# Side-chain changes in a nanobody directed at a Luteitalea phosphatase

A proline in a surface loop is the most distinctive residue of this site on the glucosyl-3-phosphoglycerate/mannosyl-3-phosphoglycerate phosphatase from Luteitalea. Its ring offers a compact nonpolar surface, and its backbone carbonyl can accept a hydrogen bond. The binder is a nanobody (VHH). All structures here, and all judgements of whether a change helps, harms or preserves binding, come from computation rather than measurement.

Target sequence: MRLIVTDLDGSLIDHDTYLADAARPALDAARAAGVPIVPCSSKTLAEMRRLVVQVDLVPAPLIVENGGALWFPADWPRLPPGTAALGDRSALLILGADVAWLRPRLDLVAAATGTSARGFSRMTDAEVAHRTGLTLDVAALARKRQFSEPFLCEGDEVPLRTLDDAARRVGARVTRGGRFFHLTGDTDKGVAVNVLRACCPPGVRLLGLGDAPNDISLLKAVDDPVIVPGVAGTLHPDLVAALPLASHASSTGPFGWNAAVLDWLVATEPQR

Starting nanobody: EVQLVESGGGLVQAGGSLRLSCVASGITSSLYFMAWYRQPPGNERDWVATIYSGNIRYADSVKGRFTVSRDNAKNTLYLQMNSLEPEDTATYYCWDVVNRIWGQGTLVTVSS

Computed backbone of the complex, before any changes:
Amino acid sequence: MRLIVTDLDGSLIDHDTYLADAARPALDAARAAGVPIVPCSSKTLAEMRRLVVQVDLVPAPLIVENGGALWFPADWPRLPPGTAALGDRSALLILGADVAWLRPRLDLVAAATGTSARGFSRMTDAEVAHRTGLTLDVAALARKRQFSEPFLCEGDEVPLRTLDDAARRVGARVTRGGRFFHLTGDTDKGVAVNVLRACCPPGVRLLGLGDAPNDISLLKAVDDPVIVPGVAGTLHPDLVAALPLASHASSTGPFGWNAAVLDWLVATEPQR
Amino acid sequence: EVQLVESGGGLVQAGGSLRLSCVASGITSSLYFMAWYRQPPGNERDWVATIYSGNIRYADSVKGRFTVSRDNAKNTLYLQMNSLEPEDTATYYCWDVVNRIWGQGTLVTVSS
């Protein structure tokens, strides 16, 4: 069995256009080969369900809110222990913490670091749309948080390590996936990938693609990690440092993603 | 090779308590992705609790009575069982979710 686990923004999805059109050949090749594609993102389940339809992906697991939960489509063959059925025959495994538990901890992190942190829970749909560049309706889906609280610091820039150290003292984590910091429980994308692998047959081969530091854990958990260059055509230095043996996509966004996936599908094609 | 060994089972009266241990040995499982299961006599294994990183979840039938904890220094996972009932009678197993390794189990018998 082969499986593709991929970050969305800046990897499968163009950073500027939010389209995956350049990746269509690889998406079609993966479908033809029966290779599932698992989105692994900071996005909410609501956002991801819409995106899967728009990109026309075959039903597959979704890693949502930076590993806060793992969602399984109906009839997925093997579910991890602790997975709960939803009313639509899909299932959810919670790996992180409920956002209601996280929100007061954002206040504790802000106090401990002397910062003015403002989370999505204190923004309107219009404010989120403005700060993210999302449309109003997509921003509304992005605000349907269950297992993470994205936030900005409204003053001087605070180092990620400073925020994460404070979060760890209250049982939480902070990551950065672009302009926003994300408060989560004690989970990450790699935790979710490891659980997903345990649901697959022994000997499953995982391709992983990502472009940002919050993808380091994802890329460490797969068999074949691929770093996708940023908009300027350069690899993120933290990813290169953390993953010295990872492959590099030849281009940014869905163009690089497309080429890397096509090459991988050929290289890993089952022998006759 | 990773090996899991459960201990701490035995006979206890209803309302009593037991503490089970699961010791991991070999190349580190790290106790990062672990589960407790139980198998009542003549039945299939039932999920009891999970640890996924720092997230601990319980089956409804044991919630509030059982507590999972981890001692990484001793490479040991614990299941503290309080307010035991005859229906808790089972062989208890720990499971390494990632390595797909079962322990050999420890028998718990709760007398009425």
């Amino acid at each position: 069995m082969r499986l593709i686990v991929t970050d969305l923004d800046g990897s499968l999805i163009d950073h500027d256009t939010y389209l995956a059109d350049a990746a269509r050949p690889a998406l079609d090749a993966a479908r033809a080969a029966g290779v599932p594609i698992v989105p692994c993102s900071s996005k909410t389940l609501a956002e991801m369900r819409r995106l899967v339809v728009q990109v026309d992906l075959v039903p597959a697991p979704l890693i949502v809110e930076n590993g806060g939960a793992l969602w399984f489509p109906a009839d997925w063959p093997r579910l991890p222990p602790g997975t709960a059925a939803l009313g639509d025959r899909s299932a959810l495994l919670i790996l992180g913490a409920d956002v209601a538990w996280l929100r007061p901890r954002l206040d504790l992190v802000a106090a401990a670091t002397g910062t003015s942190a403002r989370g999505f829970s204190r923004m309107t749909d219009a404010e989120v749309a403005h700060r993210t560049g999302l449309t109003l309706d997509v921003a509304a889906l992005a605000r349907k948080r269950q297992f993470s609280e994205p936030f900005l610091c409204e003053g001087d820039e605070v180092p990620l390590r400073t925020l994460d150290d404070a979060a760890r003292r209250v049982g939480a984590r902070v990551t950065r996936g672009g302009r926003f910091f994300h408060l989560t429980g004690d989970t990450d994308k790699g935790v979710a990938v490891n659980v997903l692998r345990a649901c697959c047959p022994p000997g499953v081969r995982l391709l992983g693609l990502g472009d940002a530091p919050n993808d380091i854990s994802l890329l460490k958990a797969v068999d074949d990690p691929v770093i996708v260059p940023g908009v300027a055509g350069t690899l993120h230095p933290d990813l290169v440092a953390a993953l010295p043996l990872a492959s590099h996509a030849s281009s940014t966004g869905p163009f690089g993603w497309n080429a890397a996936v096509l090459d991988w599908l050929v290289a890993t094609e089952p022998q006759r | 090779e990773v090996q899991l060994v459960e201990s701490g089972g035995g006979l206890v009266q209803a309302g009593g308590s037991l503490r089970l241990s699961c010791v991991a040995s070999g190349i580190t499982s790290s106790l990062y992705f672990m589960a407790w299961y139980r198998q009542p006599p003549g039945n299939e294994r039932d999920w009891v609790a999970t640890i996924y990183s720092g997230n601990i979840r319980y089956a409804d039938s044991v919630k509030g009575r059982f507590t999972v904890s981890r001692d990484n220094a001793k490479n040991t996972l614990y299941l503290q069982m309080n307010s035991l009932e005859p229906e808790d009678t089972a062989t208890y197993y720990c499971w390494d979710v990632v390595n797909r390794i079962w322990g050999q189990g420890t028998l718990v018998t709760v007398s009425s």

Residues are numbered sequentially along each chain, not by an antibody numbering scheme. In the starting model, the nanobody's framework residues Y37 and W47 and its CDR2 residues T50 and Y52 gather around that proline, target P81. The rest of the site includes a helix bearing V191, N194, V195, R197 and A198, a stretch from L93 to G96, and the acidic loop residue D186. Each round makes one change to the parent, meaning the best design so far.

## Round 1. Position 28 in CDR1

The change is T to N at position 28, and the variant ranks far worse than the parent. The nanobody's T28 has no lasting contact with the target, yet with asparagine there the complex cannot be modelled reliably. The contacts do not explain this result. The starting design remains the parent.

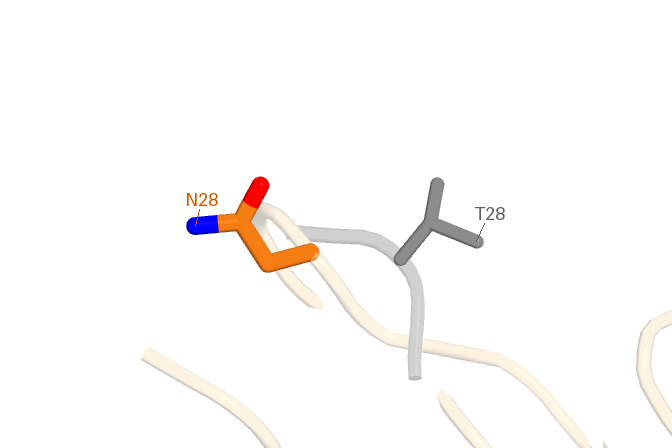
T to N at position 28, overlaid on the parent's pose with the old side chain gray and the new one orange; target residues, blue in the close-ups, are too distant to appear here. Each close-up shows one of several predicted models, with close polar atoms joined by dashes; some don't hold up in repeat predictions, and the text doesn't count them.

## Round 2. Position 98 in CDR3

With V to L at position 98, predicted affinity falls sharply. The parent's V98 only grazes A198 on the target helix. Leucine is similarly nonpolar and reaches farther, but the variant has no dependable binding geometry to show where the extra length goes. Valine stays.

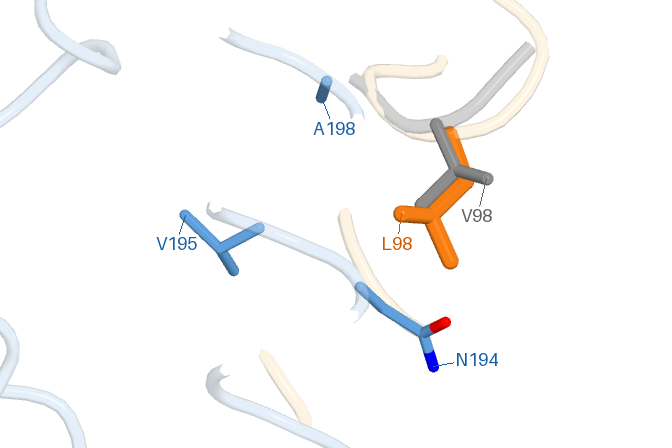
V to L at position 98, overlaid on the parent's pose beside target N194, V195 and A198.

## Round 3. Position 33 in CDR1

Changing F to Y at position 33 is predicted to diminish binding greatly. The nanobody's F33 lies against V191, N194 and V195 of the target helix, and the tyrosine variant finds no clear placement. An added hydroxyl may be hard to accommodate on this largely nonpolar patch as the starting design meets it. The change is dropped.

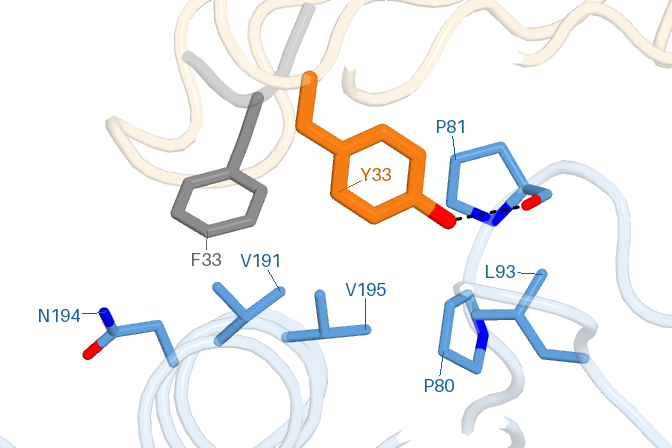
F to Y at position 33, with target P81, L93, V191, N194 and V195.

## Round 4. Position 52 in CDR2

Y to F at position 52 makes the modelled interface deteriorate severely. In the parent, Y52 rests among target P81, L93, L95 and V195 and forms a hydrogen bond to the P81 backbone. Phenylalanine keeps the ring but lacks the hydroxyl, and the docking becomes uncertain. This suggests that the hydroxyl fixes the ring within its nonpolar surroundings. Tyrosine is retained.

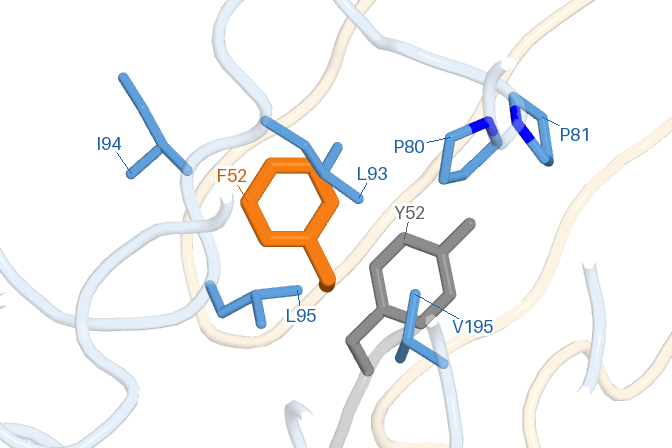
Y to F at position 52, with target P81, L93, L95 and V195.

## Round 5. Position 32 in CDR1

The variant with Y to F at position 32 ranks far worse. The nanobody's Y32 does not engage the target consistently, but removing its hydroxyl leaves no trustworthy model of the complex. No lost contact accounts for this, and the parent is unchanged.

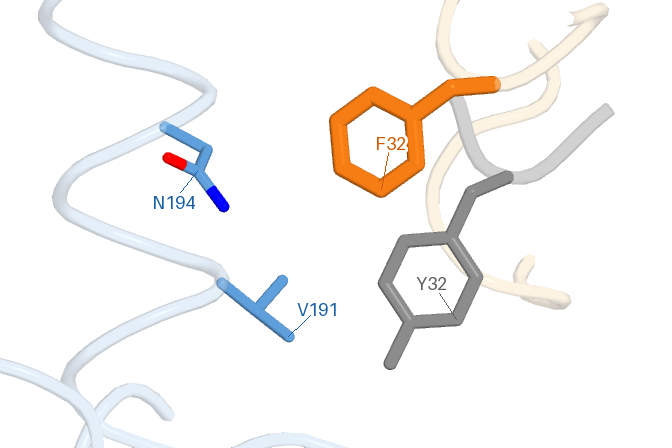
Y to F at position 32, with target V191 and N194.

## Round 6. Position 55 in CDR2

On changing N to Q at position 55, predicted affinity falls steeply. The parent's N55 sits against target L95 and forms a hydrogen bond to the G96 backbone. Glutamine carries the same amide one methylene farther out, and its variant has no well-defined placement. A bond to backbone demands precise spacing, which the longer side chain probably misses. Asparagine stays.

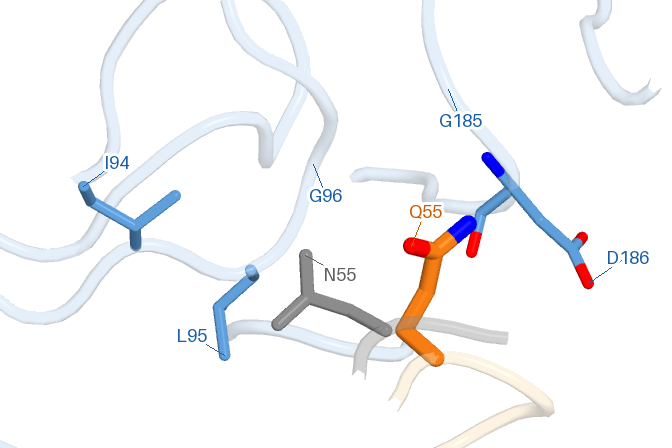
N to Q at position 55, with target I94, L95 and G96.

## Round 7. Position 50 in CDR2

T to A at position 50 is predicted to boost binding. Both the old and the new side chain touch target P81, but alanine does so without a branch or a hydroxyl. A plausible reading is that the proline ring fits better against a small nonpolar group.

Some contacts elsewhere disappear: nanobody F33 leaves target V195, S53 leaves V191, and N55 leaves L95. The interface seems to resettle, and the gain does not come from simply touching more of the target. The A50 variant becomes the parent.

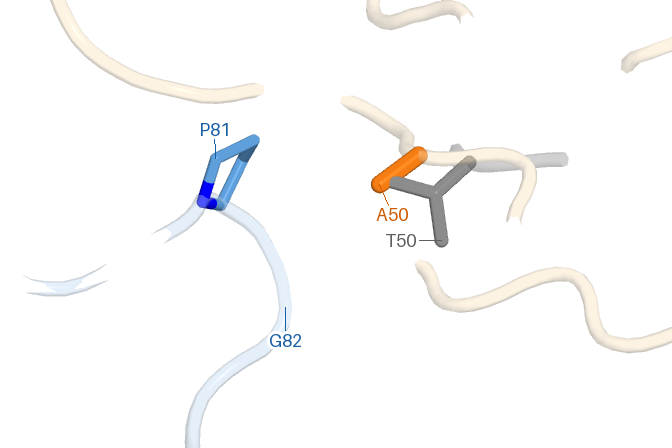
T to A at position 50, with target P81 and G82.

## Round 8. Position 100 in CDR3

With R to D at position 100, the design ranks worse. In the current parent, R100 only brushes target R197. An acid might seem a better neighbor for that arginine, but the aspartate variant cannot be positioned with any certainty. Arginine's length may matter more here than its charge, although so faint a contact explains little. R100 is kept.

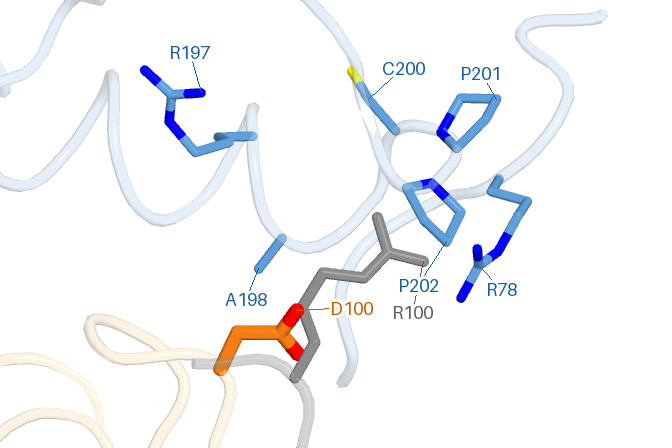
R to D at position 100, with target R78, R197, A198 and P202.

## Round 9. Position 98 in CDR3

V to L at position 98 is tried on the A50 parent, and predicted affinity rises. Valine hardly reaches target N194, whereas leucine lies against both N194 and V195, apparently filling space along the helix. Elsewhere, the nanobody's S53 gains a hydrogen bond to target D186.

The same change ranked far worse in round 2, and the two parents differ only at position 50. Alanine there may let the nanobody sit in a way that gives leucine room. L98 is carried forward.

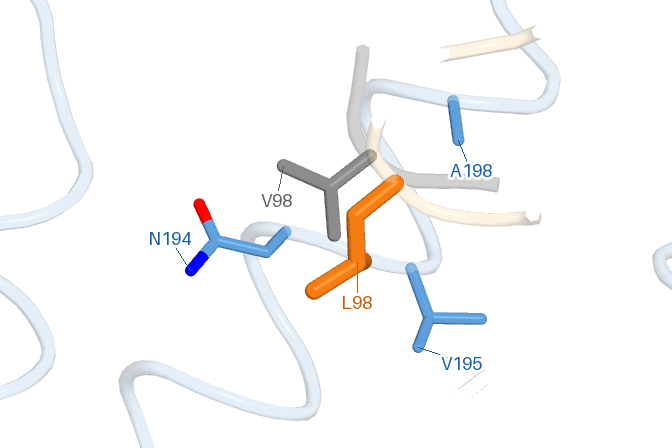
V to L at position 98, with target N194, V195 and A198.

## Round 10. Position 53 in CDR2

The modelled interface deteriorates drastically with S to D at position 53. The parent's S53 touches target D186 and forms a hydrogen bond with it, while the aspartate variant yields no credible arrangement. Replacing a hydrogen-bond donor with a negative charge next to another aspartate is the likely cause. Serine remains.

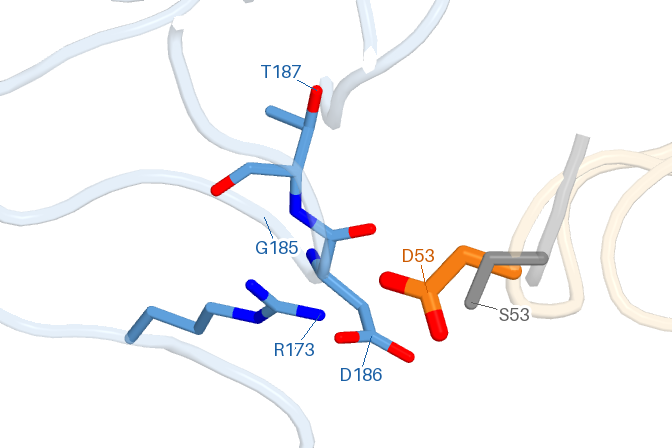
S to D at position 53, overlaid on the parent's pose near target R173, G185, D186 and T187.

## Round 11. Position 33 in CDR1

F to Y at position 33, now alongside A50 and L98, ranks far worse than the parent. Phenylalanine rests on target V191. Tyrosine instead turns toward P81, L93 and V195 and forms a hydrogen bond to the P81 backbone. The nanobody's V97 also reaches target P81, and its R100 bonds to the R197 backbone.

These additions come at a price. Nanobody Y52 loses its own bond to P81 and its contact with V195, and S53 loses its bond to target D186. The new tyrosine appears to compete for the place Y52 occupies, which fits the importance of that residue suggested by round 4. The change is not kept.

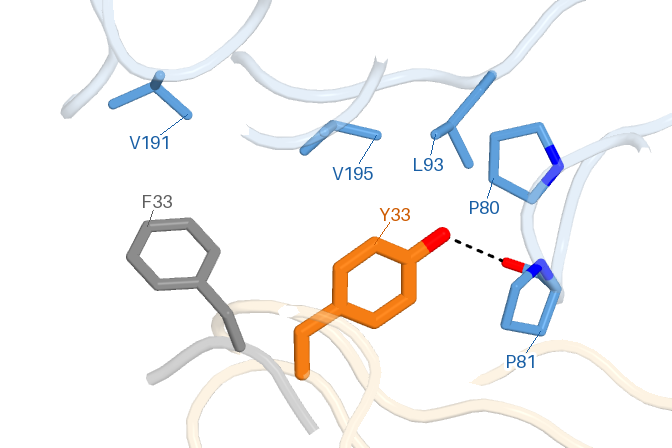
F to Y at position 33, with target P81, L93, V191 and V195.

## Round 12. Position 53 in CDR2

Changing S to T at position 53 leaves predicted affinity about level. Serine touches and bonds to target D186, while threonine bonds to the backbone of that residue, and the nanobody's R57 picks up a contact with target I94. Taken with round 10, this suggests that a small neutral hydroxyl suits the position, with or without an extra methyl. The parent keeps serine.

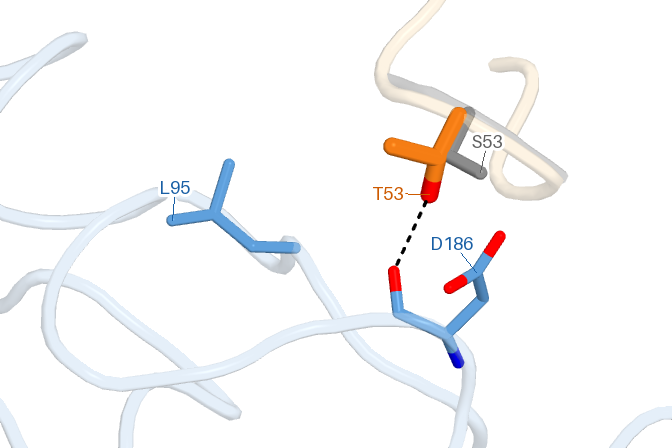
S to T at position 53, with target L95 and D186.

## Round 13. Position 35 in CDR1

A to T at position 35 is predicted to diminish binding severely. The nanobody's A35 touches target P81, and with threonine the complex no longer settles into a reliable model. As at position 50, a branched, polar side chain probably crowds the proline. Alanine is retained.

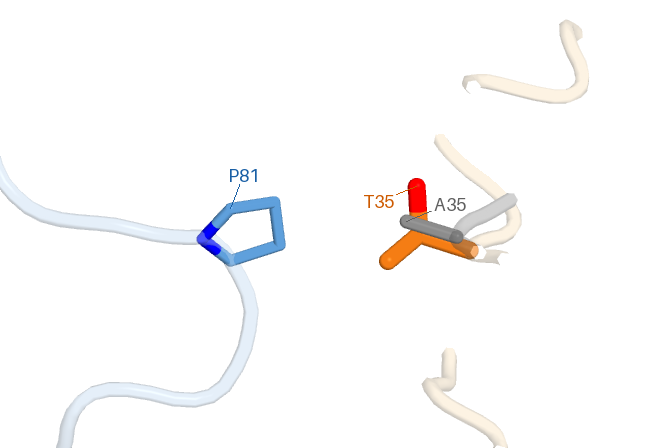
A to T at position 35, with target P81.

## Round 14. Position 55 in CDR2

Predicted affinity falls with N to H at position 55. In this parent, N55 lies against target I94 and forms hydrogen bonds to the backbone of I94 and G96. Histidine makes neither bond and only skims I94. Nanobody R57 gains a bond to the target G82 backbone and W95 meets target A198, but S53 loses its bond to D186.

With both glutamine and histidine faring worse, the short amide of asparagine seems best matched to this stretch of backbone. N55 stays.

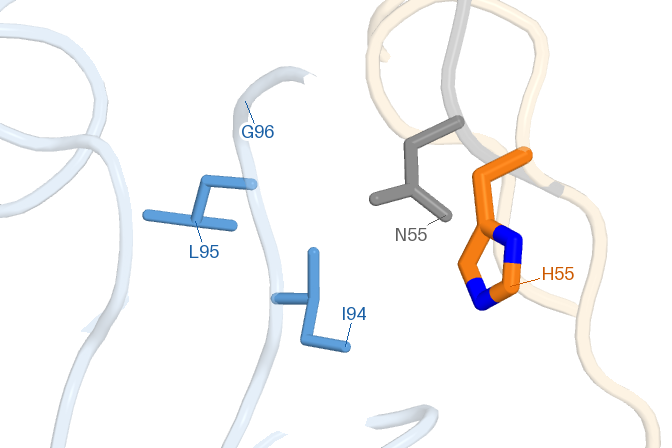
N to H at position 55, with target I94, L95 and G96.

## Round 15. Position 32 in CDR1

With Y to K at position 32, the modelled interface improves. Tyrosine has no persistent partner, whereas lysine forms a salt bridge with target D186. The nanobody's W95 also comes into contact with target P81. The long, positive side chain probably helps by pairing with the acid, something neither tyrosine nor the phenylalanine of round 5 can do. The K32 variant becomes the parent.

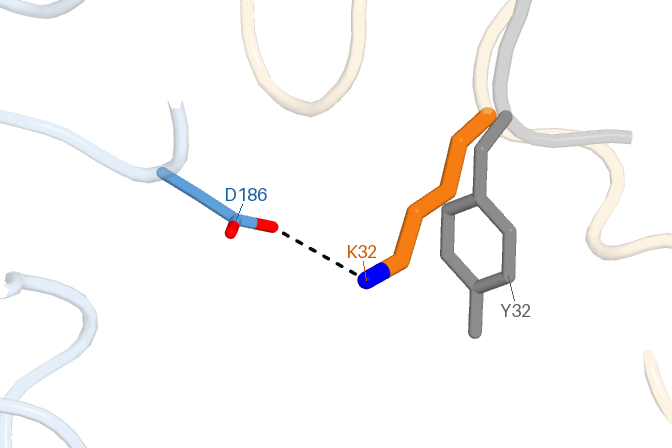
Y to K at position 32, with target D186.

## Round 16. Position 50 in CDR2

The design carrying A to E at position 50 ranks far worse. Alanine sits against target P81, and the glutamate variant has no convincing docked position. A long, charged group would be both cramped and poorly solvated beside the proline ring, an interpretation consistent with alanine outranking threonine. A50 is kept.

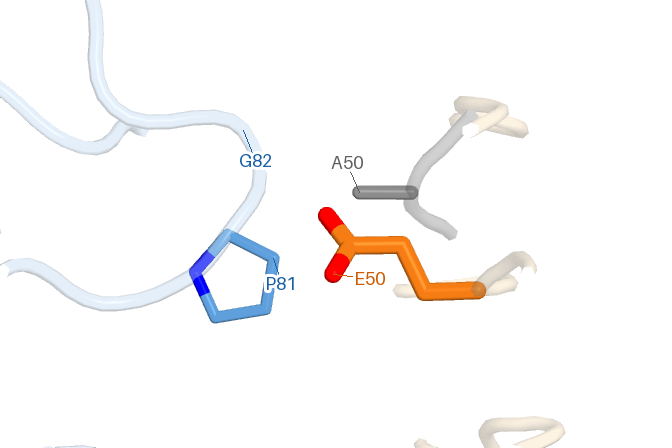
A to E at position 50, with target P81 and G82.

## Round 17. Position 33 in CDR1

F to Y at position 33, made on the K32 parent, is predicted to boost binding. Tyrosine rests on target V191 just as phenylalanine does, and nanobody Y52 keeps its bond to the target P81 backbone. The nanobody's W95 loses its contact with P81.

This parent differs from that of round 11 only at position 32, so the K32 salt bridge may hold CDR1 where Y33 cannot intrude on Y52. That could explain why tyrosine is now tolerated, but the contacts do not show why it outranks phenylalanine. Y33 is carried forward.

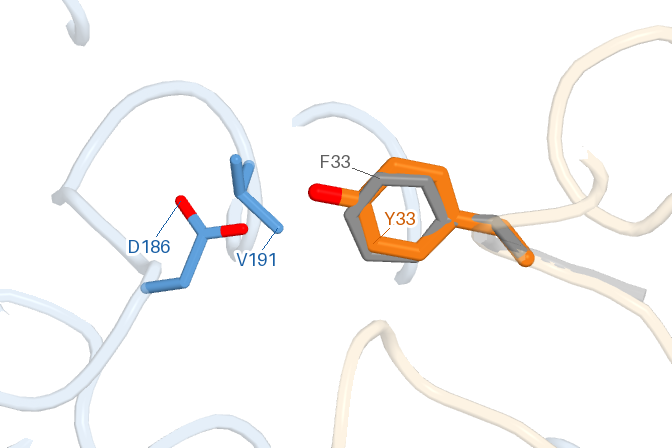
F to Y at position 33, with target D186 and V191.

## The best design

The round 17 variant is the best overall. It ranks far better than the starting nanobody, and its interface is modelled with confidence. It combines Y to K at position 32, F to Y at position 33, T to A at position 50 and V to L at position 98.

Final nanobody: EVQLVESGGGLVQAGGSLRLSCVASGITSSLKYMAWYRQPPGNERDWVAAIYSGNIRYADSVKGRFTVSRDNAKNTLYLQMNSLEPEDTATYYCWDVLNRIWGQGTLVTVSS

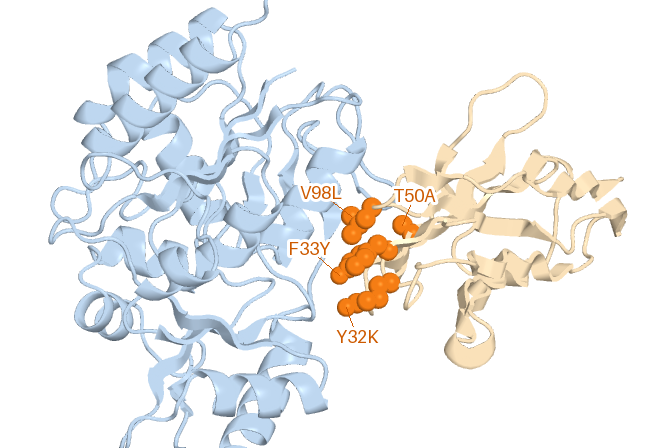
The whole final complex, with the target pale blue, the nanobody pale orange and the side chains that differ from the start shown as orange spheres.

## What this target wants from a binder

The predictions favor a close, mostly nonpolar enclosure for target P81, with small alanines at nanobody positions 35 and 50 beside the aromatic Y37 and W47. Position 52 calls for tyrosine, which bonds to the P81 backbone while lying against target L93, L95 and V195, and position 55 for asparagine, which bonds to the target G96 backbone.

At target D186, the models prefer a positive side chain at nanobody position 32, even though K32 also lies near the like-charged target R173, and serine or threonine at position 53. The target helix is covered by an aromatic ring at nanobody position 33 on V191, leucine at 98 on N194 and V195, and arginine at 100 on A198.

The predictions disfavor larger or polar groups at nanobody positions 35 and 50, aspartate at 53 or 100, loss of the Y52 hydroxyl, and bulkier replacements for N55. Some preferences depend on context: L98 ranks better only once A50 is present, and Y33 only after K32 has been added as well.